A nanobody against a DUF4435 domain, one substitution at a time

A phenylalanine lies at the center of this site, on a strand that runs beside a helix, with acidic loops nearby. It belongs to our target, a DUF4435 domain-containing protein from Pseudomonadota, and the binder is a nanobody. Every structure and outcome here comes from computation, and none has been measured in the laboratory.

The target sequence: MLLVEGQDDAHSIIALCEAHDLADGLFSFFVCDSVSKALAKLDFLISDAEPRTAVGIVVDADEAGTAARWDAIRSKPEIRRHYSLPPAPDAEGTIVPGTDVLPALGVWLMPDNVNPGMLEDFLLHLAPPDGIAAARDTVAGVRGQPWAPFRDVHHSKAVIHTWLAWQDEPGKPLGQSITSHALRPHTPIALSFTDWLKRLFNA

The starting nanobody: QVQLAESGGGLVQPGGSLRLSCSASGGWFDSYAMGWYRQAPGKQRELVASIAPFTPDKTNYADSVKGRFTISRDNVEKRVYLEMNNLKPEDTAVYYCNAKKGDDDYWGQGTQVTVSS

Folding the sequences together gives this model.
């Protein structure tokens, strides 16, 4: 089972799995609607009677960064009781082996296990750098205007949706944008991410 | 391509119960919103019940079936169910399974439900 914060995460991950030829339904999704619910659900699944070989979580590092998010995961009661998580996340995605009674535990902190940010920062790596630079300049040029009221925390969302508005079919959802290659799925970070999924779920 | 197959239709007396099943093959089943639609003779196809993609599952019902029908999904077995209780003659129709995601829109061939007094 893979825990994610939102449907955009799940759809984006499915599109990457399809582009990288992972088997359909290799794992199932649980959409948690928030990071706090995702961490609580992860901790619950460790003590759950239903046997699982692997449990993964994909959450944003956000502005506080990967260290704060990592400490929040490591401090969960059942995680702390049953696993010896490393002091920092692995840059290639973390996997802690399971036992006969405990699942393998996987953690990916968006965007890249190292930097602060969110899913959209991961997705910006799937677009041409010159196109993204132009989108960043456009967003910067309208910041502060009364008709551009997006919050600073949503900057990366504003940038990626600006770039997507210039594509052949403007306004496609993030997952469909990966499928259409408006977001290019064969980039180093995307390959690193799906390699982590393969290792976690024994693909 | 997602392929859908319905089963569990039949003839039942008013006040009776039926359970429809829809099996899916191909694609990522989790990512599809699933639904049951019905079409009576001479009427337009109408939504009966729908269930959101992924877990936890959010459901919606037509007013005419609310409290009598229950939609559920099993993402492991790739199935969606419609449990129909307290059936009425007006529930007589062909029932269709549906899967939707973005521009994808897949339909089963339908199963007949007949409620006869």
């Amino acid at each position: 089972m893979l825990l994610v914060e939102g449907q955009d995460d799940a759809h984006s991950i499915i599109a990457l799995c399809e582009a990288h030829d992972l088997a359909d339904g290799l794992f199932s999704f649980f959409v948690c609607d928030s990071v706090s619910k995702a961490l609580a659900k992860l901790d619950f699944l460790i003590s759950d009677a239903e046997p699982r070989t692997a449990v993964g979580i994909v959450v944003d590092a956000d502005e506080a960064g990967t260290a704060a998010r990592w400490d929040a995961i490591r401090s969960k009661p059942e995680i702390r009781r049953h696993y010896s998580l490393p002091p920092a996340p692995d840059a290639e995605g973390t996997i802690v082996p399971g036992t006969d009674v405990l699942p393998a535990l996987g953690v990916w902190l968006m965007p890249d296990n190292v930097n602060p940010g969110m899913l959209e920062d991961f997705l910006l790596h799937l677009a041409p750098p010159d196109g993204i630079a132009a989108a960043r300049d456009t967003v910067a040029g309208v910041r502060g205007q009364p008709w551009a009221p997006f919050r600073d925390v949503h900057h990366s969302k504003a940038v990626i949706h600006t770039w997507l508005a210039w594509q052949d079919e403007p306004g496609k959802p993030l997952g469909q944008s990966i499928t259409s290659h408006a977001l290019r799925p064969h980039t180093p970070i995307a390959l690193s991410f799906t390699d982590w999924l393969k290792r976690l779920f024994n693909a | 391509q997602v392929q859908l197959a319905e089963s569990g239709g039949g003839l039942v007396q008013p006040g009776g119960s039926l359970r429809l099943s829809c099996s899916a093959s191909g694609g990522w089943f989790d990512s599809y919103a699933m639904g049951w639609y019905r079409q009576a003779p001479g009427k337009q196809r109408e939504l009966v019940a729908s269930i959101a993609p992924f877990t936890p599952d959010k459901t919606n019902y037509a007013d005419s079936v609310k409290g009598r029908f229950t939609i559920s999904r099993d993402n492991v077995e790739k199935r969606v169910y419609l449990e129909m209780n307290n059936l009425k003659p007006e529930d007589t129709a062909v029932y269709y399974c549906n899967a939707k995601k973005g521009d994808d829109d897949y339909w089963g061939q339908g199963t007949q439900v007949t409620v006869s007094s």

Residues are numbered sequentially along each chain, not by an antibody scheme. Each step makes one substitution in the working design, the best so far, and is compared with it.

Q: Binder Asp30, in CDR1, rests on target Ser28 and hydrogen-bonds to the backbone of target Phe29. What does Asp30Ser do?

A: Computed binding goes down, so Asp30 stays. Serine only grazes target Ile14 and Asp24, and binder Gly27 loses its backbone hydrogen bond to Asp24. The shorter side chain probably cannot reach the strand to anchor the loop.

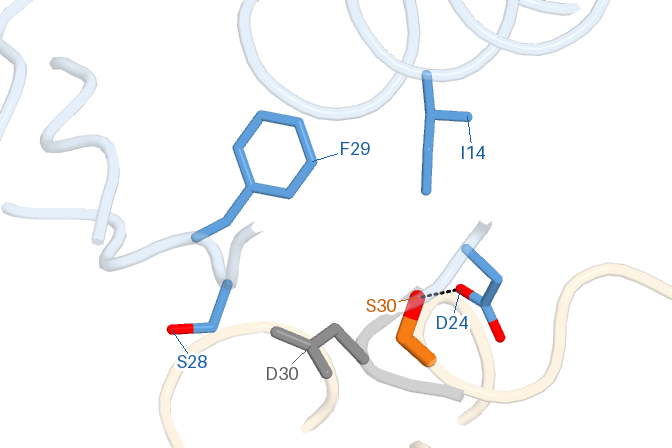
Asp30Ser near target Ile14, Asp24, Ser28 and Phe29, with the old side chain gray, the new one orange and target residues blue. Dashes in these pictures mark polar contacts in a single prediction; the description keeps to bonds found in a majority of the models.

Q: In CDR2, binder Thr55 lies against target Phe30 and pairs backbone to backbone with Val31. How does Thr55Arg fare?

A: Predicted binding is stronger, and Arg55 enters the working design. It keeps the Phe30 contact, hydrogen-bonds to the Val31 backbone and adds a salt bridge with target Asp33. Framework Lys78 also pairs with target Asp24. Arginine's length and charge seem well suited to the acidic end of this strand.

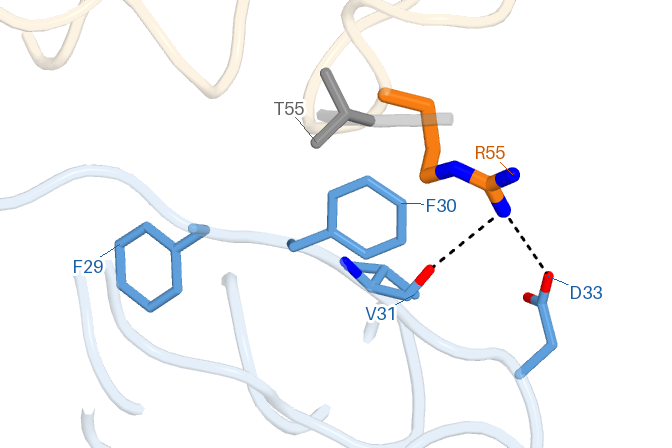
Thr55Arg beside target Phe30, Val31 and Asp33.

Q: Binder Ser31, in CDR1, just brushes Ile14 on the target helix. What follows from Ser31Leu?

A: The modelled interface improves, and Leu31 is carried forward. Leucine sits against Ile14, binder Gly27 regains its bond to target Asp24, and framework Val76 meets target Phe27. A larger aliphatic side chain plausibly covers helix surface that serine leaves open.

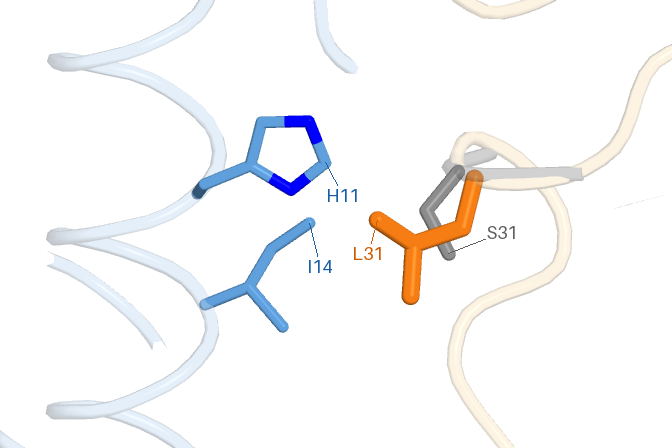
Ser31Leu with target His11 and Ile14.

Q: Binder Lys101, in CDR3, touches target His11 in the starting model but has no steady partner now. Does Lys101Glu matter?

A: It is predicted to diminish binding, so lysine remains. Glutamate finds no partner either, and the contacts offer no explanation. Long-range repulsion from this acidic site is one possibility.

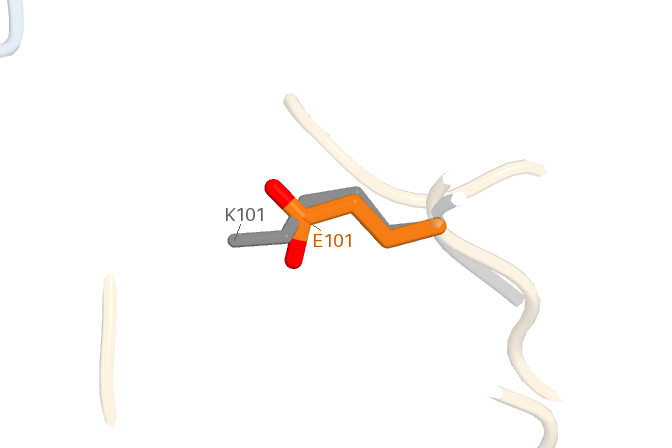
Lys101Glu, with no target residue close enough to draw.

Q: The binder has its own Phe29, in CDR1, which makes no lasting contact with the target. What about Phe29Leu?

A: This variant is superior by the score and becomes the working design. Leucine makes no steady target contact either. It may help the loop settle, but the contacts do not show why it helps.

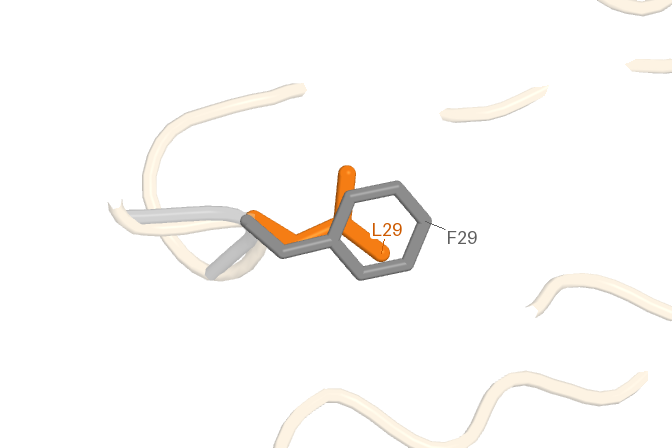
Phe29Leu in the binder, with no target residue near enough to show.

Q: Binder Phe54, in CDR2, nestles among target Gln7, Ala10, His11, Ile14, Phe29 and Val31, and its backbone bonds to that of Val31. What happens with Phe54Glu?

A: Computed binding goes down sharply, and the substitution is rejected. The nanobody can no longer be placed on the target with confidence. The likely cause is the cost of burying a charge in the largely nonpolar pocket between helix and strand.

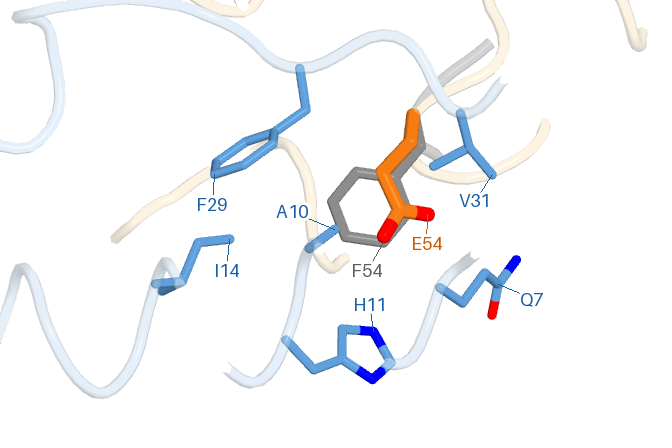
Phe54Glu with target Gln7, Ala10, His11, Ile14, Phe29 and Val31.

Q: Binder Gly27, in CDR1, hydrogen-bonds to target Asp24 through its backbone. Where does Gly27Arg lead?

A: Predicted binding is weaker, and glycine is kept. Arginine leans on Asp24 without forming a salt bridge. The backbone bond shifts to binder Trp28, and binder Lys78 stops packing against Asp24. Perhaps this turn needs glycine's flexibility or small size.

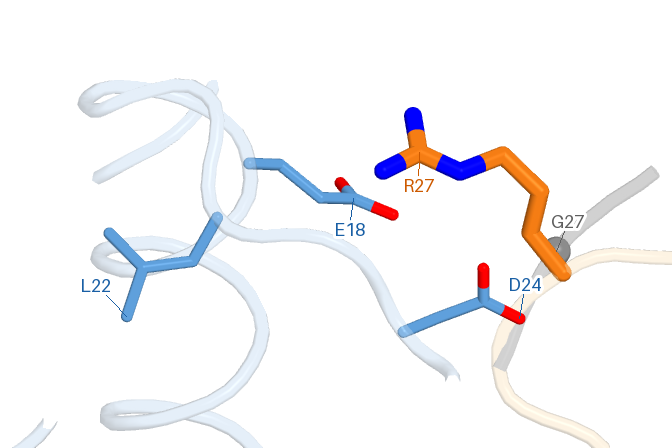
Gly27Arg near target Glu18, Leu22 and Asp24.

Q: Next door, binder Gly26 only skims target Asp24. What comes of Gly26Lys?

A: Computed binding is essentially unchanged, so Gly26 stays. Lysine also just skims Asp24, while small gains and losses elsewhere may cancel. A nearby opposite charge evidently does not guarantee a salt bridge.

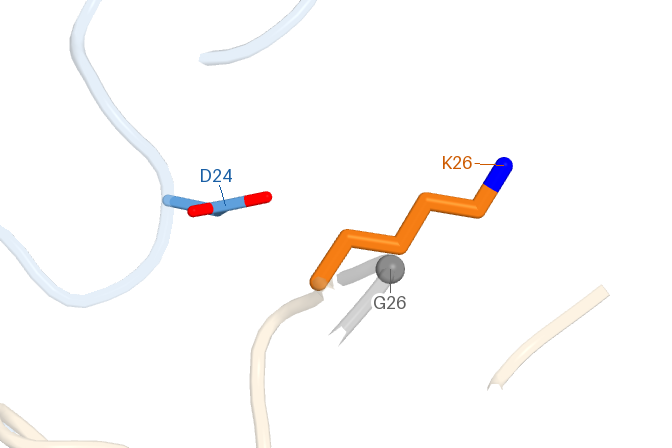
Gly26Lys beside target Asp24.

Q: Return to binder Phe54, which spans the pocket from target His11 and Ile14 to Phe29 and Val31. How does Phe54Leu compare?

A: The modelled interface deteriorates, and Phe54 is retained. Leucine keeps target Gln7, Ala10, Phe29 and Val31, along with the backbone bond, but loses His11 and Ile14. It seems too small to fill the helix side of the pocket.

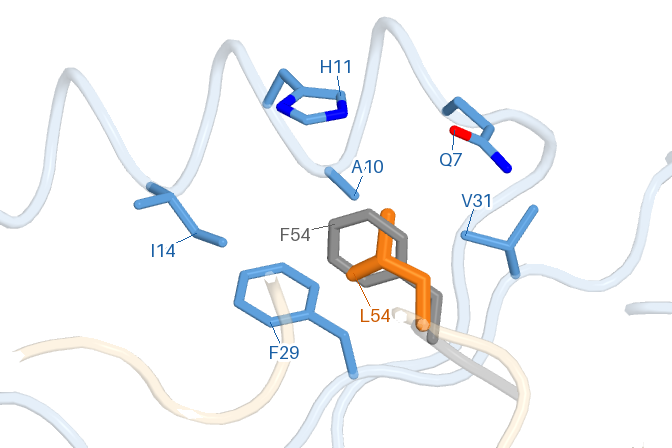
Phe54Leu among target Ala10, His11, Ile14, Phe29 and Val31.

Q: Binder Leu31 rests on target Ile14. What is the effect of Leu31Arg?

A: The two designs are about level by the score, and leucine stays. Arginine still lies on Ile14 and adds a salt bridge with target Glu18. Its aliphatic stem may stand in for leucine, while an exposed ion pair may barely repay the water it displaces.

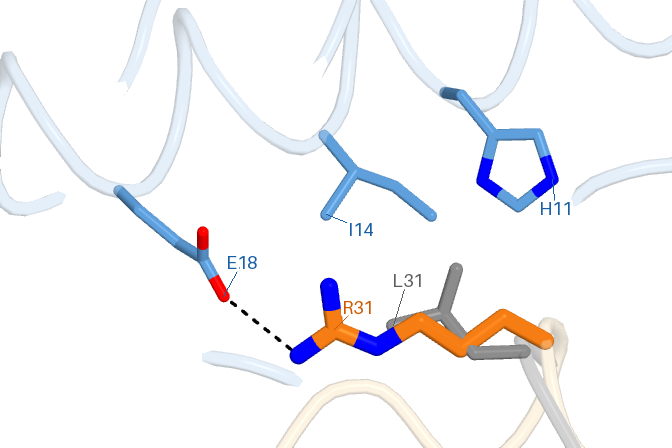
Leu31Arg with target His11, Ile14 and Glu18.

Q: Binder Trp28, in CDR1, spreads over target Ile14, Cys17, Glu18, Asp24, Phe27 and Phe29. What does Trp28Phe change?

A: Computed binding goes down, so tryptophan holds its place. Phenylalanine keeps these neighbors except Phe27, and binder Lys78 no longer packs against Asp24. The broader indole probably fills this hollow more completely.

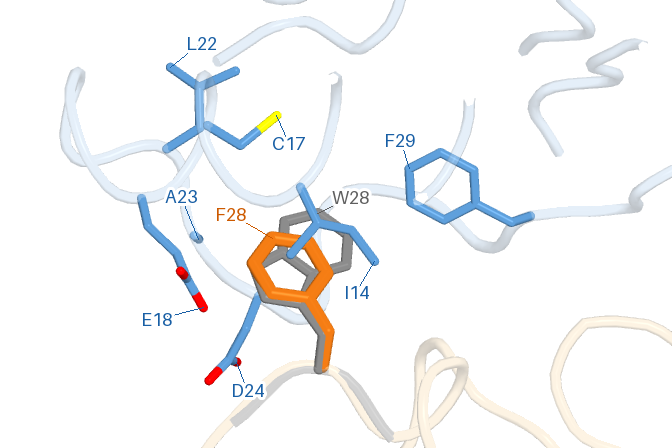
Trp28Phe among target Ile14, Cys17, Glu18, Asp24 and Phe29.

Q: Consider binder Phe54 again, touching both the target helix and the strand at Phe29 and Val31. What results from Phe54Trp?

A: Predicted binding holds about steady, and the working design keeps Phe54. Tryptophan touches the same residues and preserves the backbone bond, although binder Arg55 loses its own bond to Val31 and Trp28 leaves target Glu18. The pocket appears to accept either aromatic ring without rewarding extra bulk.

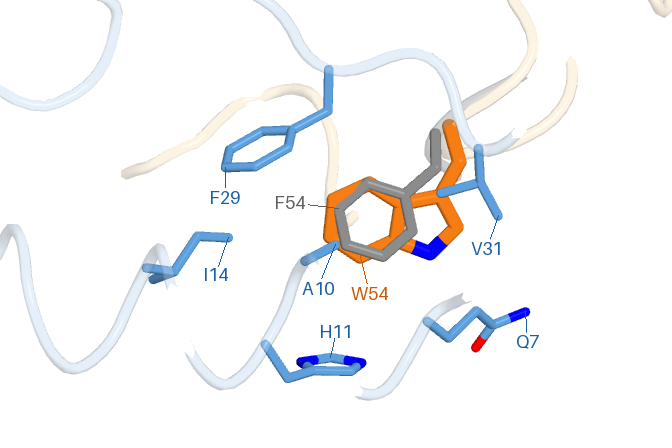
Phe54Trp among target Gln7, His11, Ile14, Phe29 and Val31.

Q: Binder Asp57, in CDR2, lies against target Phe30. How does Asp57Trp turn out?

A: It is inferior by the score and is set aside. Tryptophan does contact Phe30, but binder Arg55 gives up Phe30 and its bond to Val31, turning toward target Gln7. The large ring may crowd its neighbor out of a useful position.

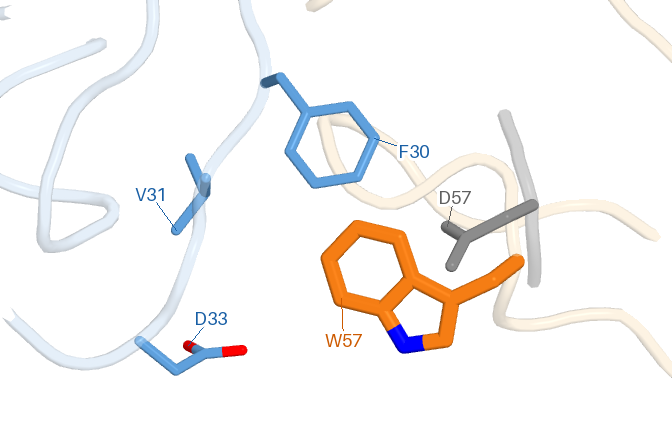
Asp57Trp near target Phe30, Val31 and Asp33.

Q: Back at binder Gly27, whose backbone bonds to target Asp24, what does Gly27Asp bring?

A: Predicted binding is weaker, and Gly27 stays. The new carboxylate sits close to Asp24, and binder Arg55 loses its bond to target Val31. Repulsion may contribute, but arginine also does worse here and shifts the backbone bond to Trp28 in the same way. Losing glycine itself is the likelier common cause.

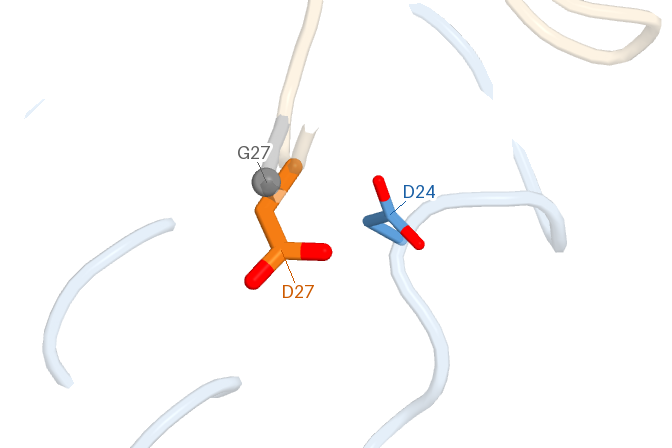
Gly27Asp beside target Asp24.

Q: Binder Leu31 has target Ile14 as its partner. What happens on making Leu31Phe?

A: The modelled interface deteriorates, so leucine is kept. The ring touches target His11 as well as Ile14, and the contacts alone do not explain the decline. A rigid, flat side chain may fit this spot less comfortably than an aliphatic one.

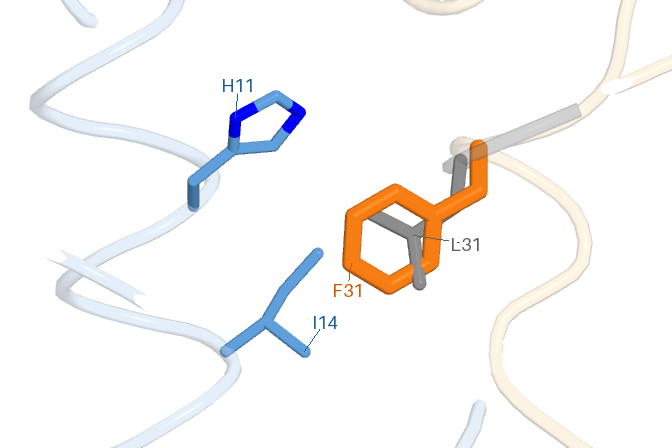
Leu31Phe with target His11 and Ile14.

Q: Binder Arg55 engages target Phe30, the Val31 backbone and Asp33. With CDR1 now altered, what does the reversal Arg55Thr do?

A: Computed binding goes down, and Arg55 remains. Threonine keeps only the Phe30 contact, without the hydrogen bond or salt bridge. This supports the inference that arginine's reach and charge are useful here.

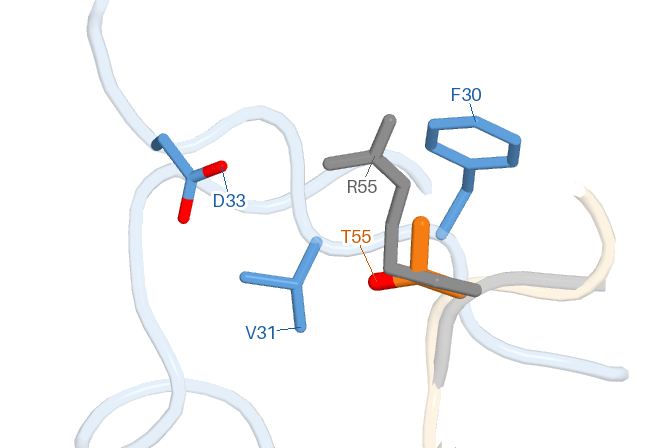
Arg55Thr beside target Phe30, Val31 and Asp33.

Q: Binder Leu31 sits on target Ile14. How does the isomeric swap Leu31Ile perform?

A: Predicted binding hardly moves, and Leu31 stays. Isoleucine contacts target His11 instead of Ile14, and binder Trp28 loses touch with target Glu18. Covering either part of this helix face may serve about equally well.

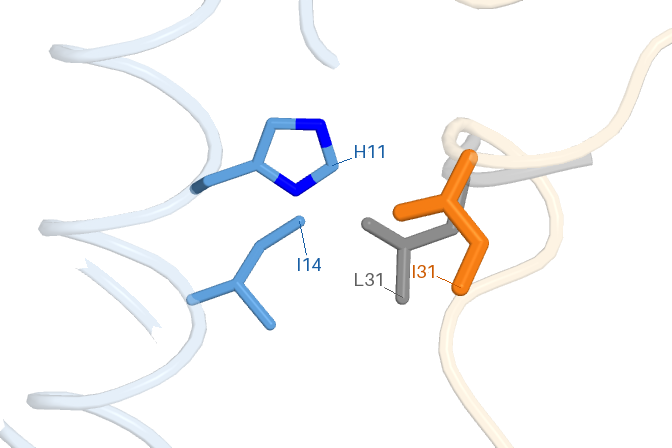
Leu31Ile with target His11 and Ile14.

Q: Binder Pro56, in CDR2, rests against target Phe30. What follows from Pro56Ile?

A: The modelled interface is neither better nor worse, so proline is retained. Isoleucine also meets Phe30, and binder Lys58 gains a salt bridge with target Asp33, while Trp28 loses Glu18. Proline's rigidity does not seem essential.

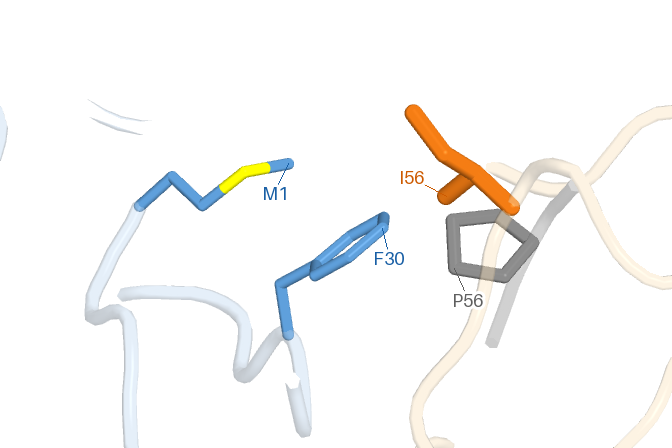
Pro56Ile near target Met1 and Phe30.

The best design overall carries Thr55Arg, Ser31Leu and Phe29Leu. Its predicted binding is far stronger than that of the starting nanobody, and its interface is modelled with confidence.

The final sequence: QVQLAESGGGLVQPGGSLRLSCSASGGWLDLYAMGWYRQAPGKQRELVASIAPFRPDKTNYADSVKGRFTISRDNVEKRVYLEMNNLKPEDTAVYYCNAKKGDDDYWGQGTQVTVSS

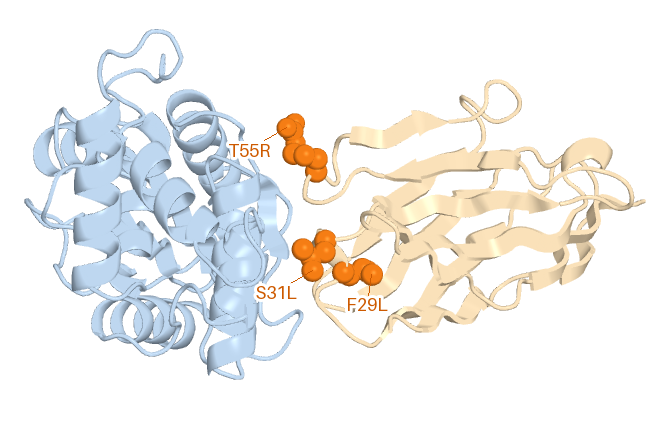
The whole final complex, with the target pale blue, the binder pale orange and the side chains that differ from the start as orange spheres.

What does this target want from a binder? The predictions favor aromatic anchors on either side of its Ile14 and Phe29: tryptophan at binder position 28, and phenylalanine or tryptophan at 54. Along the strand, they favor Asp30 bonding to the target Phe29 backbone and Arg55 reaching Asp33, with proline or isoleucine at 56. Position 31 does best with leucine, isoleucine or arginine against the helix. Glycine at 27 and framework Lys78 face target Asp24, and leucine is preferred to phenylalanine at binder position 29 for reasons the contacts leave open.

The predictions argue most strongly against glutamate at 54. They also disfavor smaller anchors at 28 or 54, bulky rings at 31 or 57, either charge at 27, and glutamate at 101.